Substitutions in an antibody Fv modelled against tyrosyl-tRNA synthetase

Target, a tyrosyl-tRNA synthetase sequence from the Terrabacteria group: MLEFCLGEVTFPVKLAYLLSASGLCPSSSEGRRQIKGGAVRLDGDHLEDINGEYTQPGDLEGKVLQVGKKKFIRFTVD

Starting Fv, numbered sequentially along each chain: VH: EVQLVQSGAEVKKPGESLKISCQAFGYTDTDDFIEWIRQMPGQGLEWIGLIFLSDSDTNYNENFKGQATLSADKSSSTAYLQWSSLKASDTAMYFCAREDYSYGYGFAFAYWGQGTMVTVSS VL: DVVMTQTPLSLPVTPGEPASISCTSGQSLVDSFGNTLLHWYLQKPGQSPKLLIYKVSNRASGVPDRFSGSGSGTDFTLKISRVEAEDVGVYFCSQRLGDPATFGQGTKLEIK

Computed backbone of the complex, before any changes:
Amino acid sequence: MLEFCLGEVTFPVKLAYLLSASGLCPSSSEGRRQIKGGAVRLDGDHLEDINGEYTQPGDLEGKVLQVGKKKFIRFTVD
Amino acid sequence: EVQLVQSGAEVKKPGESLKISCQAFGYTDTDDFIEWIRQMPGQGLEWIGLIFLSDSDTNYNENFKGQATLSADKSSSTAYLQWSSLKASDTAMYFCAREDYSYGYGFAFAYWGQGTMVTVSS
Amino acid sequence: DVVMTQTPLSLPVTPGEPASISCTSGQSLVDSFGNTLLHWYLQKPGQSPKLLIYKVSNRASGVPDRFSGSGSGTDFTLKISRVEAEDVGVYFCSQRLGDPATFGQGTKLEIK
């Protein structure tokens, strides 16, 4: 499974930006479409808020962000 | 009912700049895109780019980077298209459009502005 | 960018007769959920484009049932079972897998 280091982003961070920065989506605008399309999950939980935001790395560390059935990334701090 | 109202027609000379507007009425959700599409005379449709109203995040067609600039005023639900250094080949009808997710998540352009005719001639 | 190709580009039709427009895409338009993101727009003379058919076969609100869409993968068809005078205009197919959206060249439907 591919990994993405949270040290590469500045918090607070938008979910749409994480989708782009992690490479799961080619842009944040396409990330927002995937959220509205119901394609985005975090540890299997459906994420619906296209303005979703995370304030600290601890909210994401060790979790798996997913787009559709085949695209996954696991968040790390290092 | 959703309505997109664009600013009036413009007549420009080569080298001048353009700024046209698109204001949304009847549904003011800033959690959506305003997108811009142009149609040159007798020609098809070209997607220019989009802006997300709530935070002004943009994405551009590569063919128009460096020429088109999108901006927004979320308090008035208004998007702007700016075009630097117009050429005669930029003569076109410029449309704004929005998606409507009540059609399912197909990302179709369900709402269109009336268009802004921009004529660039010497 | 996804290339969209329409045929024919000009379509003269006698009122009351059927009409058919072909659209092909340079790649599959199926998304990760199995939706096919192919749409049709009609631009009547002097008007903005309007959504006619979304996701291959679904009629937009207010679109008469004489309009139907079909196809899969890369090959799509718009049919009008009985052309009426109000159907005159330019028909565009379009894809929205992502950015940019791209459009076919348009098919001008005229009454002959």

All structures and all changes in binding were predicted by computation, and none was checked by experiment.

Mutant 1. When light-chain p.Phe33Tyr + p.Asp99Lys was applied to the starting design, predicted binding went down sharply. Light-chain Phe33 had rested against target Ala39. Light-chain Asp99 had hydrogen-bonded to target Ser29, made a backbone hydrogen bond with target Glu30 and formed a salt bridge with target Arg33. The mutant could not be placed reliably on the target. Putting a positive lysine beside an arginine was a plausible cause, but the two substitutions were not separated. The starting design remained the current lead.

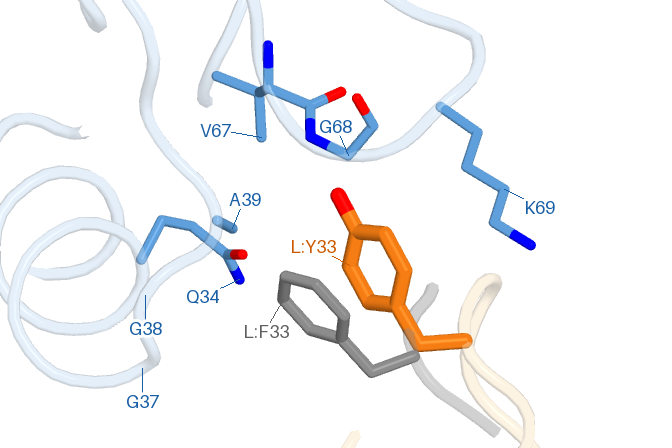
Light-chain p.Phe33Tyr, laid onto the earlier pose near target Gly37, Gly38, Ala39 and Gly68, with the old side chain gray, the new one orange and target residues blue. Here and below, any dashes link polar atoms that lie close in one sampled model; some don't hold up in repeat predictions, and the text doesn't count them.

Mutant 2. Assessed next, heavy-chain p.Phe33Met was predicted to underperform the current lead by a wide margin. Heavy-chain Phe33, in CDR-H1, had lain against Ser29 and Arg32 on a target helix, and with methionine no dependable pose emerged. Methionine is hydrophobic but flexible, which suggested that this surface needed the flat, rigid face of a ring.

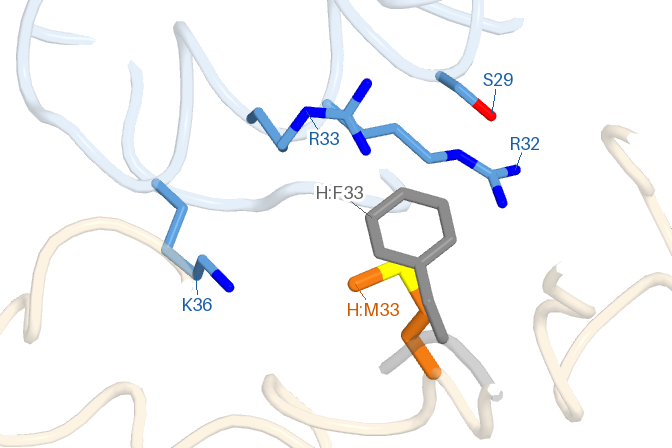
Heavy-chain p.Phe33Met with target Ser29, Arg32, Arg33 and Lys36.

Mutant 3. With heavy-chain p.Phe33Leu + light-chain p.Leu37Tyr, the modelled hold on the target loosened greatly. Leucine removed the ring that had covered target Ser29 and Arg32, while light-chain Leu37 had made no lasting contact with the target. The placement of this mutant was also uncertain. The result agreed with a need for the ring, although the bulkier tyrosine might have contributed.

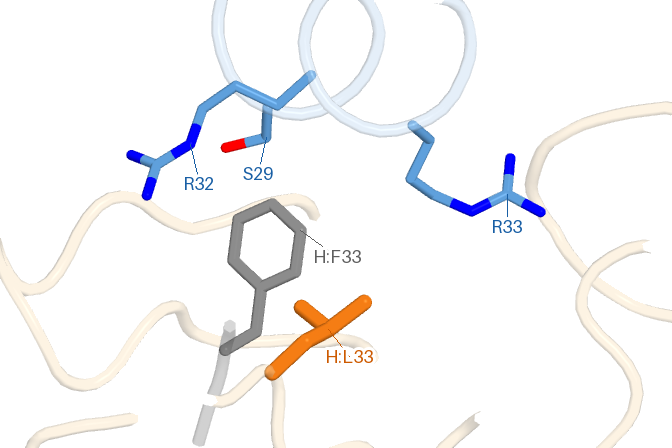
Heavy-chain p.Phe33Leu with target Ser29, Arg32 and Arg33.

Mutant 4. As I read the prediction, heavy-chain p.Ser102Thr + light-chain p.Asp99Glu was a gain for binding. Light-chain Glu99 kept the aspartate's contacts, including the salt bridge to target Arg33, and added a hydrogen bond to target Ser27 and close contact with target Glu30. One more methylene presumably extended the reach of the same charge. Heavy-chain Thr102 grazed target Lys36, where serine had made no stable contact. That lysine also gained a salt bridge with heavy-chain Glu99 and a backbone hydrogen bond with heavy-chain Asp100, while losing its packing with heavy-chain Tyr101. Neither substitution could be credited alone, and both were carried forward in the new lead.

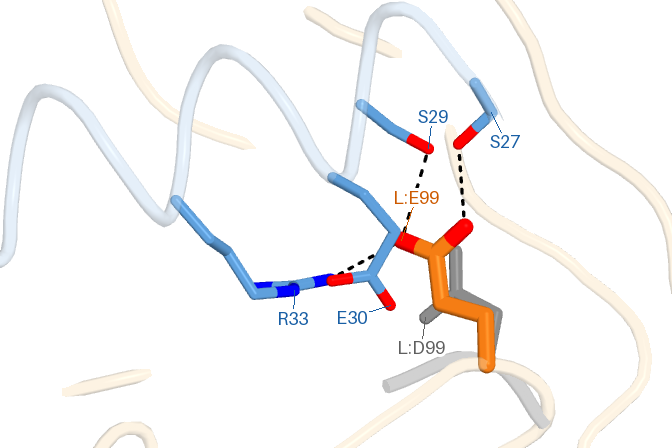
Light-chain p.Asp99Glu with target Ser27, Ser29, Glu30 and Arg33.

Mutant 5. When heavy-chain p.Tyr103Phe was applied, predicted binding went down. The tyrosine, in CDR-H3, had leaned on target Gly37, whereas phenylalanine made no persistent contact. Some contacts appeared elsewhere, including heavy-chain Tyr101 against target Lys36. However, heavy-chain Glu35 lost its salt bridge to target Arg33, and heavy-chain Glu99 and Asp100 lost their bonds to target Lys36. These polar losses probably explained the decline, though it was unclear why removing a hydroxyl should cause them. The substitution was dropped.

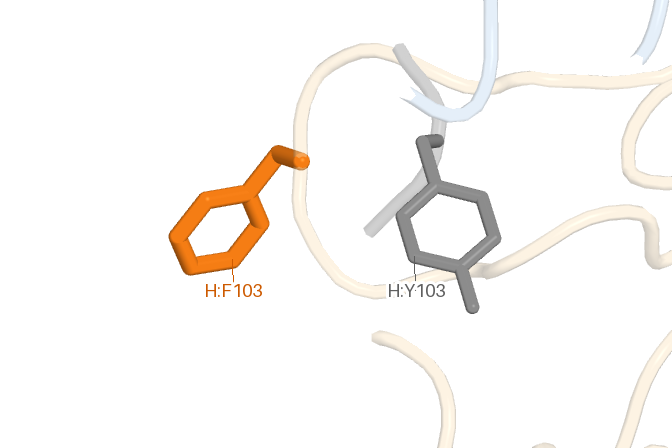
Heavy-chain p.Tyr103Phe, with the old binder laid onto the new pose and no target residue near enough to be drawn.

Mutant 6. On assessment, light-chain p.Glu99His fell far short of the current lead in predicted binding. The glutamate, in CDR-L3, had linked target Ser27, Ser29, Glu30 and Arg33, and the histidine mutant had no trustworthy pose. Histidine can form hydrogen bonds but offers no negative charge to an arginine, so polarity alone appeared insufficient.

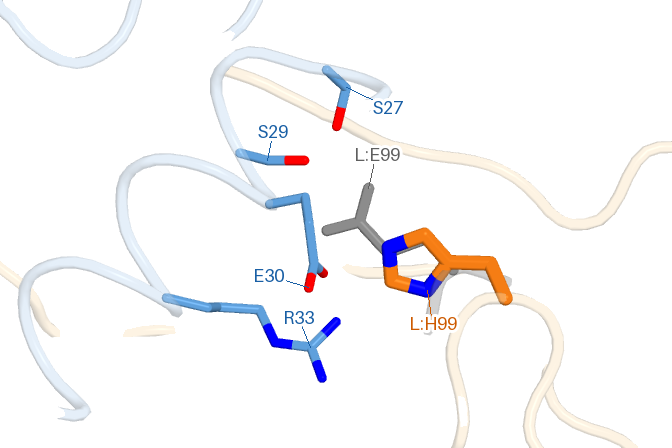
Light-chain p.Glu99His with target Ser27, Ser29, Glu30 and Arg33.

Mutant 7. With heavy-chain p.Phe33Asn, the computed grip on the target became much looser. A small polar amide replaced the ring that had met target Ser29 and Arg32, and the complex could not be modelled with confidence. Although both target residues are polar, they seemed to need a broad packing surface more than a hydrogen-bonding partner.

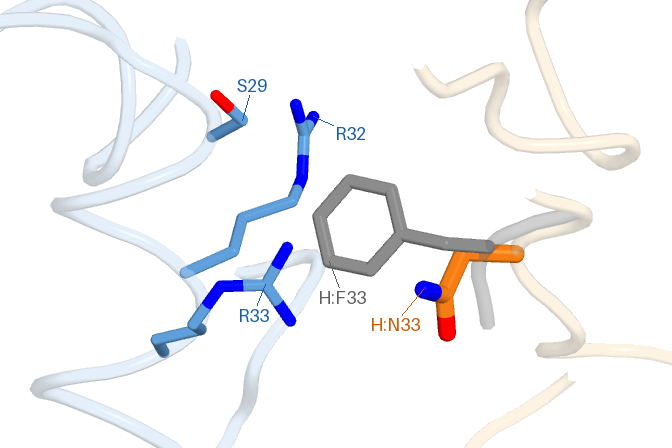
Heavy-chain p.Phe33Asn, laid onto the earlier pose, with target Ser29, Arg32 and Arg33.

Mutant 8. To my eye, light-chain p.Glu99Ile was a heavy loss for predicted binding. An isoleucine side chain could supply neither the hydrogen bonds to target Ser27 and Ser29 nor the salt bridge to target Arg33, and no reliable pose was found. Together with the lysine and histidine mutants, this pointed to a need for a carboxylate, even with the like charge of target Glu30 close by.

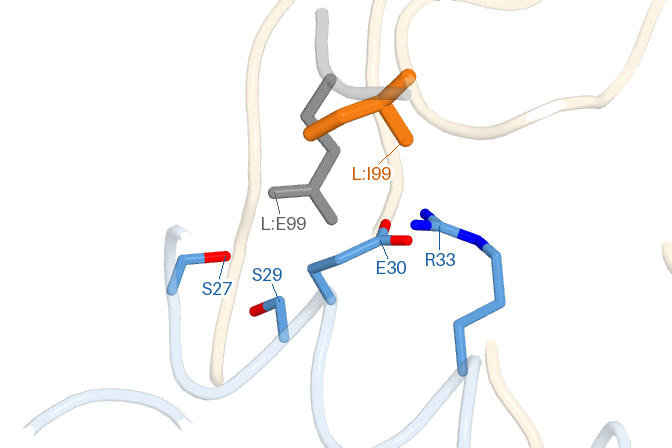
Light-chain p.Glu99Ile with target Ser27, Ser29, Glu30 and Arg33.

Mutant 9. When heavy-chain p.Tyr101Gln was applied, predicted binding went up. In the current lead, this CDR-H3 tyrosine had only brushed target Lys36, and glutamine did the same. The one other change was the loss of the salt bridge between heavy-chain Asp32 and that lysine, so the contacts did not explain the gain. The ring was apparently dispensable, and this mutant became the current lead.

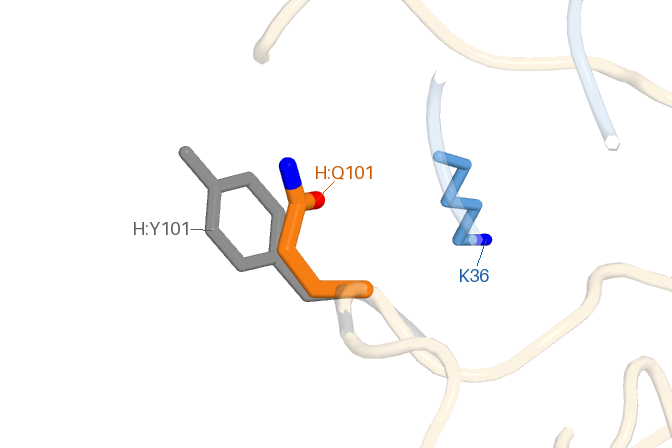
Heavy-chain p.Tyr101Gln with target Lys36.

Mutant 10. Once assessed, heavy-chain p.Phe52Leu + light-chain p.Leu97Ser underperformed the current lead in the model. Heavy-chain Phe52, in CDR-H2, had spanned target Arg32, Ile50 and Asn51, but leucine reached only Arg32 and Ile50. Light-chain residue 97 made only glancing contact with target Glu30, before and after. Heavy-chain Asp31 lost its packing against target Asn51 and heavy-chain Phe107 its packing against target Lys36, although the salt bridge from heavy-chain Asp32 returned. Reduced coverage was a likely cause, but this pair alone could not assign it to either substitution. Neither was kept.

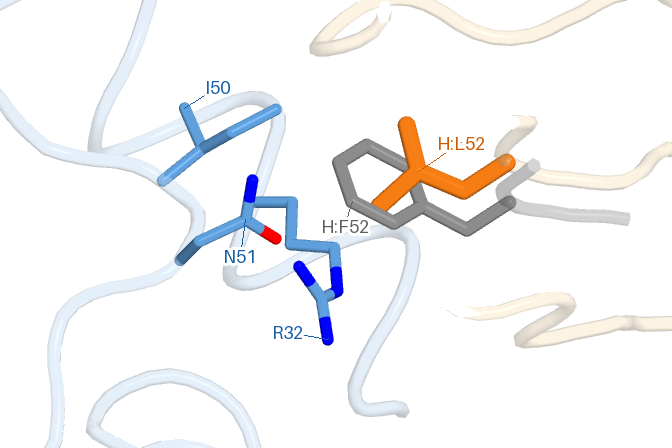
Heavy-chain p.Phe52Leu with target Arg32, Ile50 and Asn51.

Mutant 11. With heavy-chain p.Phe52Asn, the predicted hold on the target weakened severely. Asparagine kept none of the ring's contacts with target Arg32, Ile50 and Asn51. Neighbouring hydrogen bonds also disappeared, from heavy-chain Ser54 to target Asn51 and from heavy-chain Asp57 to target Ser28. A new salt bridge between heavy-chain Asp55 and target Lys14 did not compensate. The ring seemed both to cover a partly hydrophobic patch and to keep the polar groups of its loop in position.

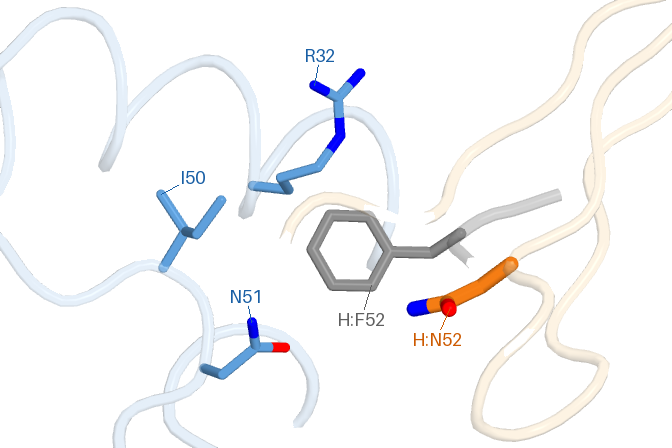
Heavy-chain p.Phe52Asn with target Arg32, Ile50 and Asn51.

Mutant 12. As I saw it, heavy-chain p.Phe52Leu on its own was a loss for computed binding. Leucine stayed against target Arg32 but no longer reached target Ile50 or Asn51. Heavy-chain Asp31 again lost its packing against target Asn51, and heavy-chain Asp32 again recovered its salt bridge. The substitution was thus enough to lower predicted binding without light-chain p.Leu97Ser. Phenylalanine ranked above leucine and leucine above asparagine, consistent with a site that rewarded a large nonpolar surface.

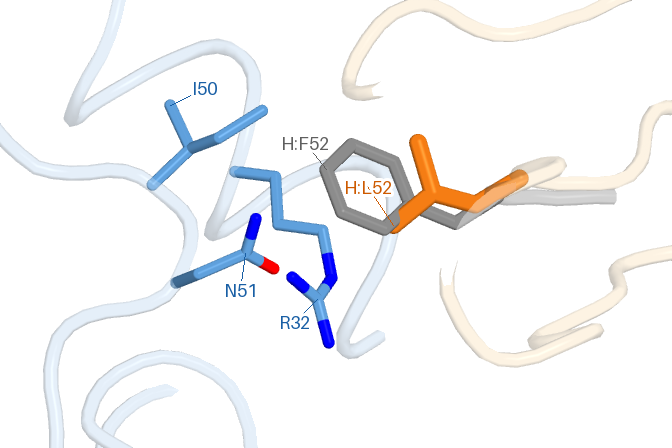
Heavy-chain p.Phe52Leu with target Arg32, Ile50 and Asn51.

Mutant 13. When heavy-chain p.Asp100Tyr + p.Thr102Ile was applied, predicted binding dropped steeply. Heavy-chain Tyr100 preserved the backbone hydrogen bond to target Lys36, while heavy-chain Ile102 lost the threonine's faint contact with it. Farther away, bonds broke between heavy-chain Glu35 and target Arg33, heavy-chain Ser54 and target Asn51, and light-chain Glu99 and target Ser27. A restored salt bridge from heavy-chain Asp32 and new packing of light-chain Glu99 against target Arg33 did not offset this. Added bulk and a lost negative charge in CDR-H3 might have disturbed the wider interface, but the share of each substitution was unknown. Both were discarded.

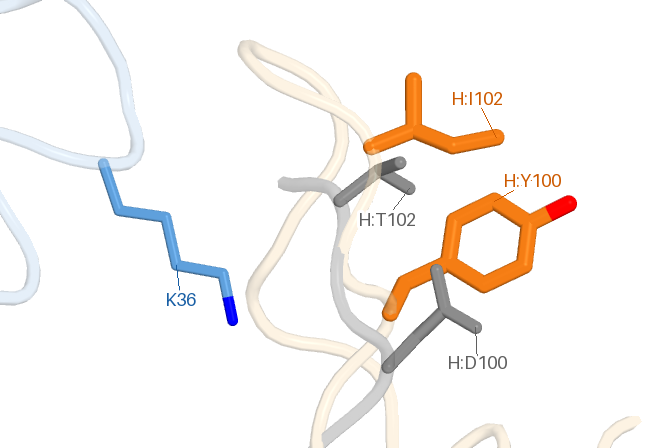
Heavy-chain p.Asp100Tyr + p.Thr102Ile with target Lys36.

Mutant 14. When assessed, heavy-chain p.Tyr103Ala was predicted to outperform the current lead. The tyrosine had rested on target Gly37, whereas alanine sat against target Lys36, and the other contacts were preserved. A methyl group perhaps let the loop settle beside the lysine. The decline with phenylalanine therefore had not meant that the hydroxyl was essential: a ring seemed unnecessary here, and alanine kept the salt bridges that the phenylalanine mutant had lost. This mutant became the current lead.

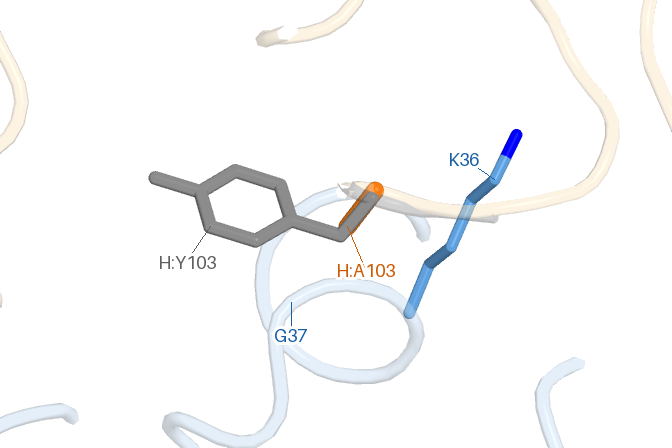
Heavy-chain p.Tyr103Ala with target Lys36 and Gly37.

Mutant 15. With heavy-chain p.Leu50Ile + light-chain p.Ser32Arg, the modelled hold slackened drastically. Heavy-chain Leu50 had fitted against target Ser29, which isoleucine only skimmed. Light-chain Ser32 had lightly touched target Ala39 and Gly68, whereas arginine brought a positive charge near target Lys71. The binder shifted on the target, and heavy-chain Phe33 came away from target Ser29 and Arg32 as heavy-chain Phe52 met Ser29. Charge repulsion, the altered branching of isoleucine or both could have been responsible. The current lead was retained.

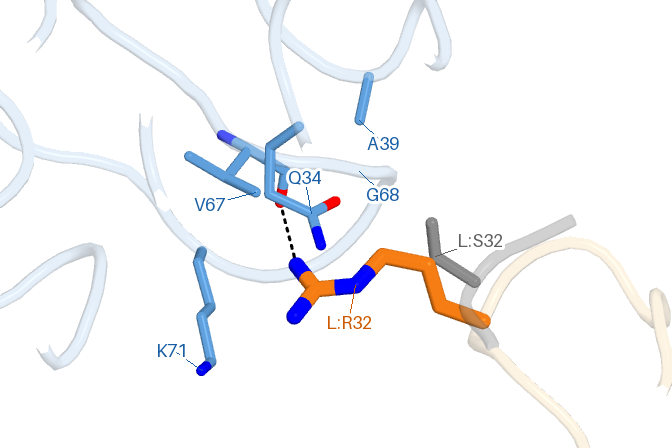
Light-chain p.Ser32Arg with target Gln34, Ala39, Val67, Gly68 and Lys71.

Mutant 16. In my reading, heavy-chain p.Phe33Ile was a major loss for predicted binding. Isoleucine gave up the ring's contacts with target Ser29 and Arg32 and only grazed target Arg33. The pose moved, and heavy-chain Phe52 left target Ile50 and met target Ser29, while heavy-chain Asp31 lost its hydrogen bond to target Asn51. As with methionine and leucine, hydrophobicity without a flat ring appeared unable to seat the binder. The substitution was not kept.

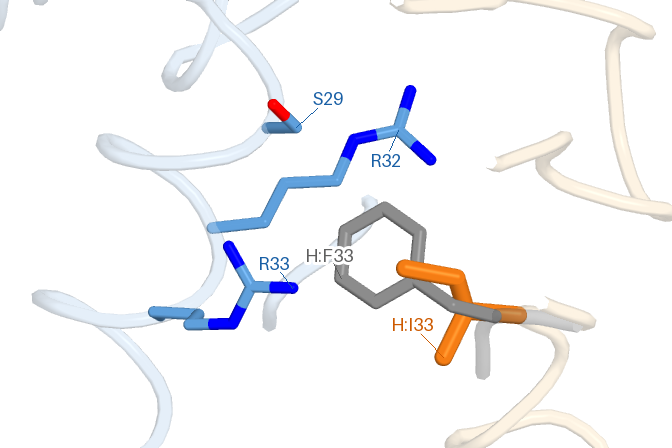
Heavy-chain p.Phe33Ile with target Ser29, Arg32 and Arg33.

The best design overall was mutant 14, which carried heavy-chain p.Tyr101Gln + p.Ser102Thr + p.Tyr103Ala and light-chain p.Asp99Glu. It was predicted to bind far better than the starting design, and its interface was modelled with confidence.

Final sequence: VH: EVQLVQSGAEVKKPGESLKISCQAFGYTDTDDFIEWIRQMPGQGLEWIGLIFLSDSDTNYNENFKGQATLSADKSSSTAYLQWSSLKASDTAMYFCAREDQTAGYGFAFAYWGQGTMVTVSS VL: DVVMTQTPLSLPVTPGEPASISCTSGQSLVDSFGNTLLHWYLQKPGQSPKLLIYKVSNRASGVPDRFSGSGSGTDFTLKISRVEAEDVGVYFCSQRLGEPATFGQGTKLEIK

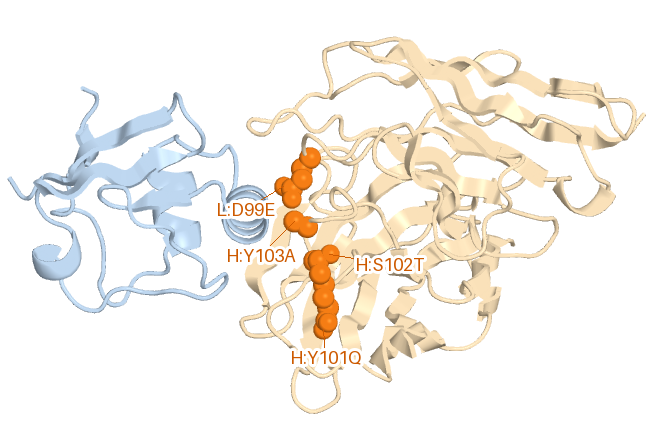
The whole final complex, with the target pale blue, the binder pale orange and the side chains that differ from the start shown as orange spheres.

The predictions favored a binder that met the target's basic helix with aromatic rings and acidic side chains. Phenylalanine was preferred at heavy-chain 33, against target Ser29 and Arg32, and at heavy-chain 52, across target Arg32, Ile50 and Asn51. Light-chain 99 called for a carboxylate facing target Arg33, with glutamate also reaching target Ser27. Heavy-chain Asp55 and Asp57 paired with target Arg32, heavy-chain Glu35 with target Arg33, and heavy-chain Glu99 with target Arg33 and Lys36, although these acids were never substituted. Near target Lys36, the predictions preferred glutamine at heavy-chain 101 and alanine at heavy-chain 103 to the original tyrosines. They argued against aliphatic or small polar replacements for either key phenylalanine, and against removing the negative charge at light-chain 99. More tentatively, since the evidence came from paired substitutions, they disfavored added bulk at heavy-chain 100 and 102, isoleucine at heavy-chain 50, and a positive charge near target Lys71.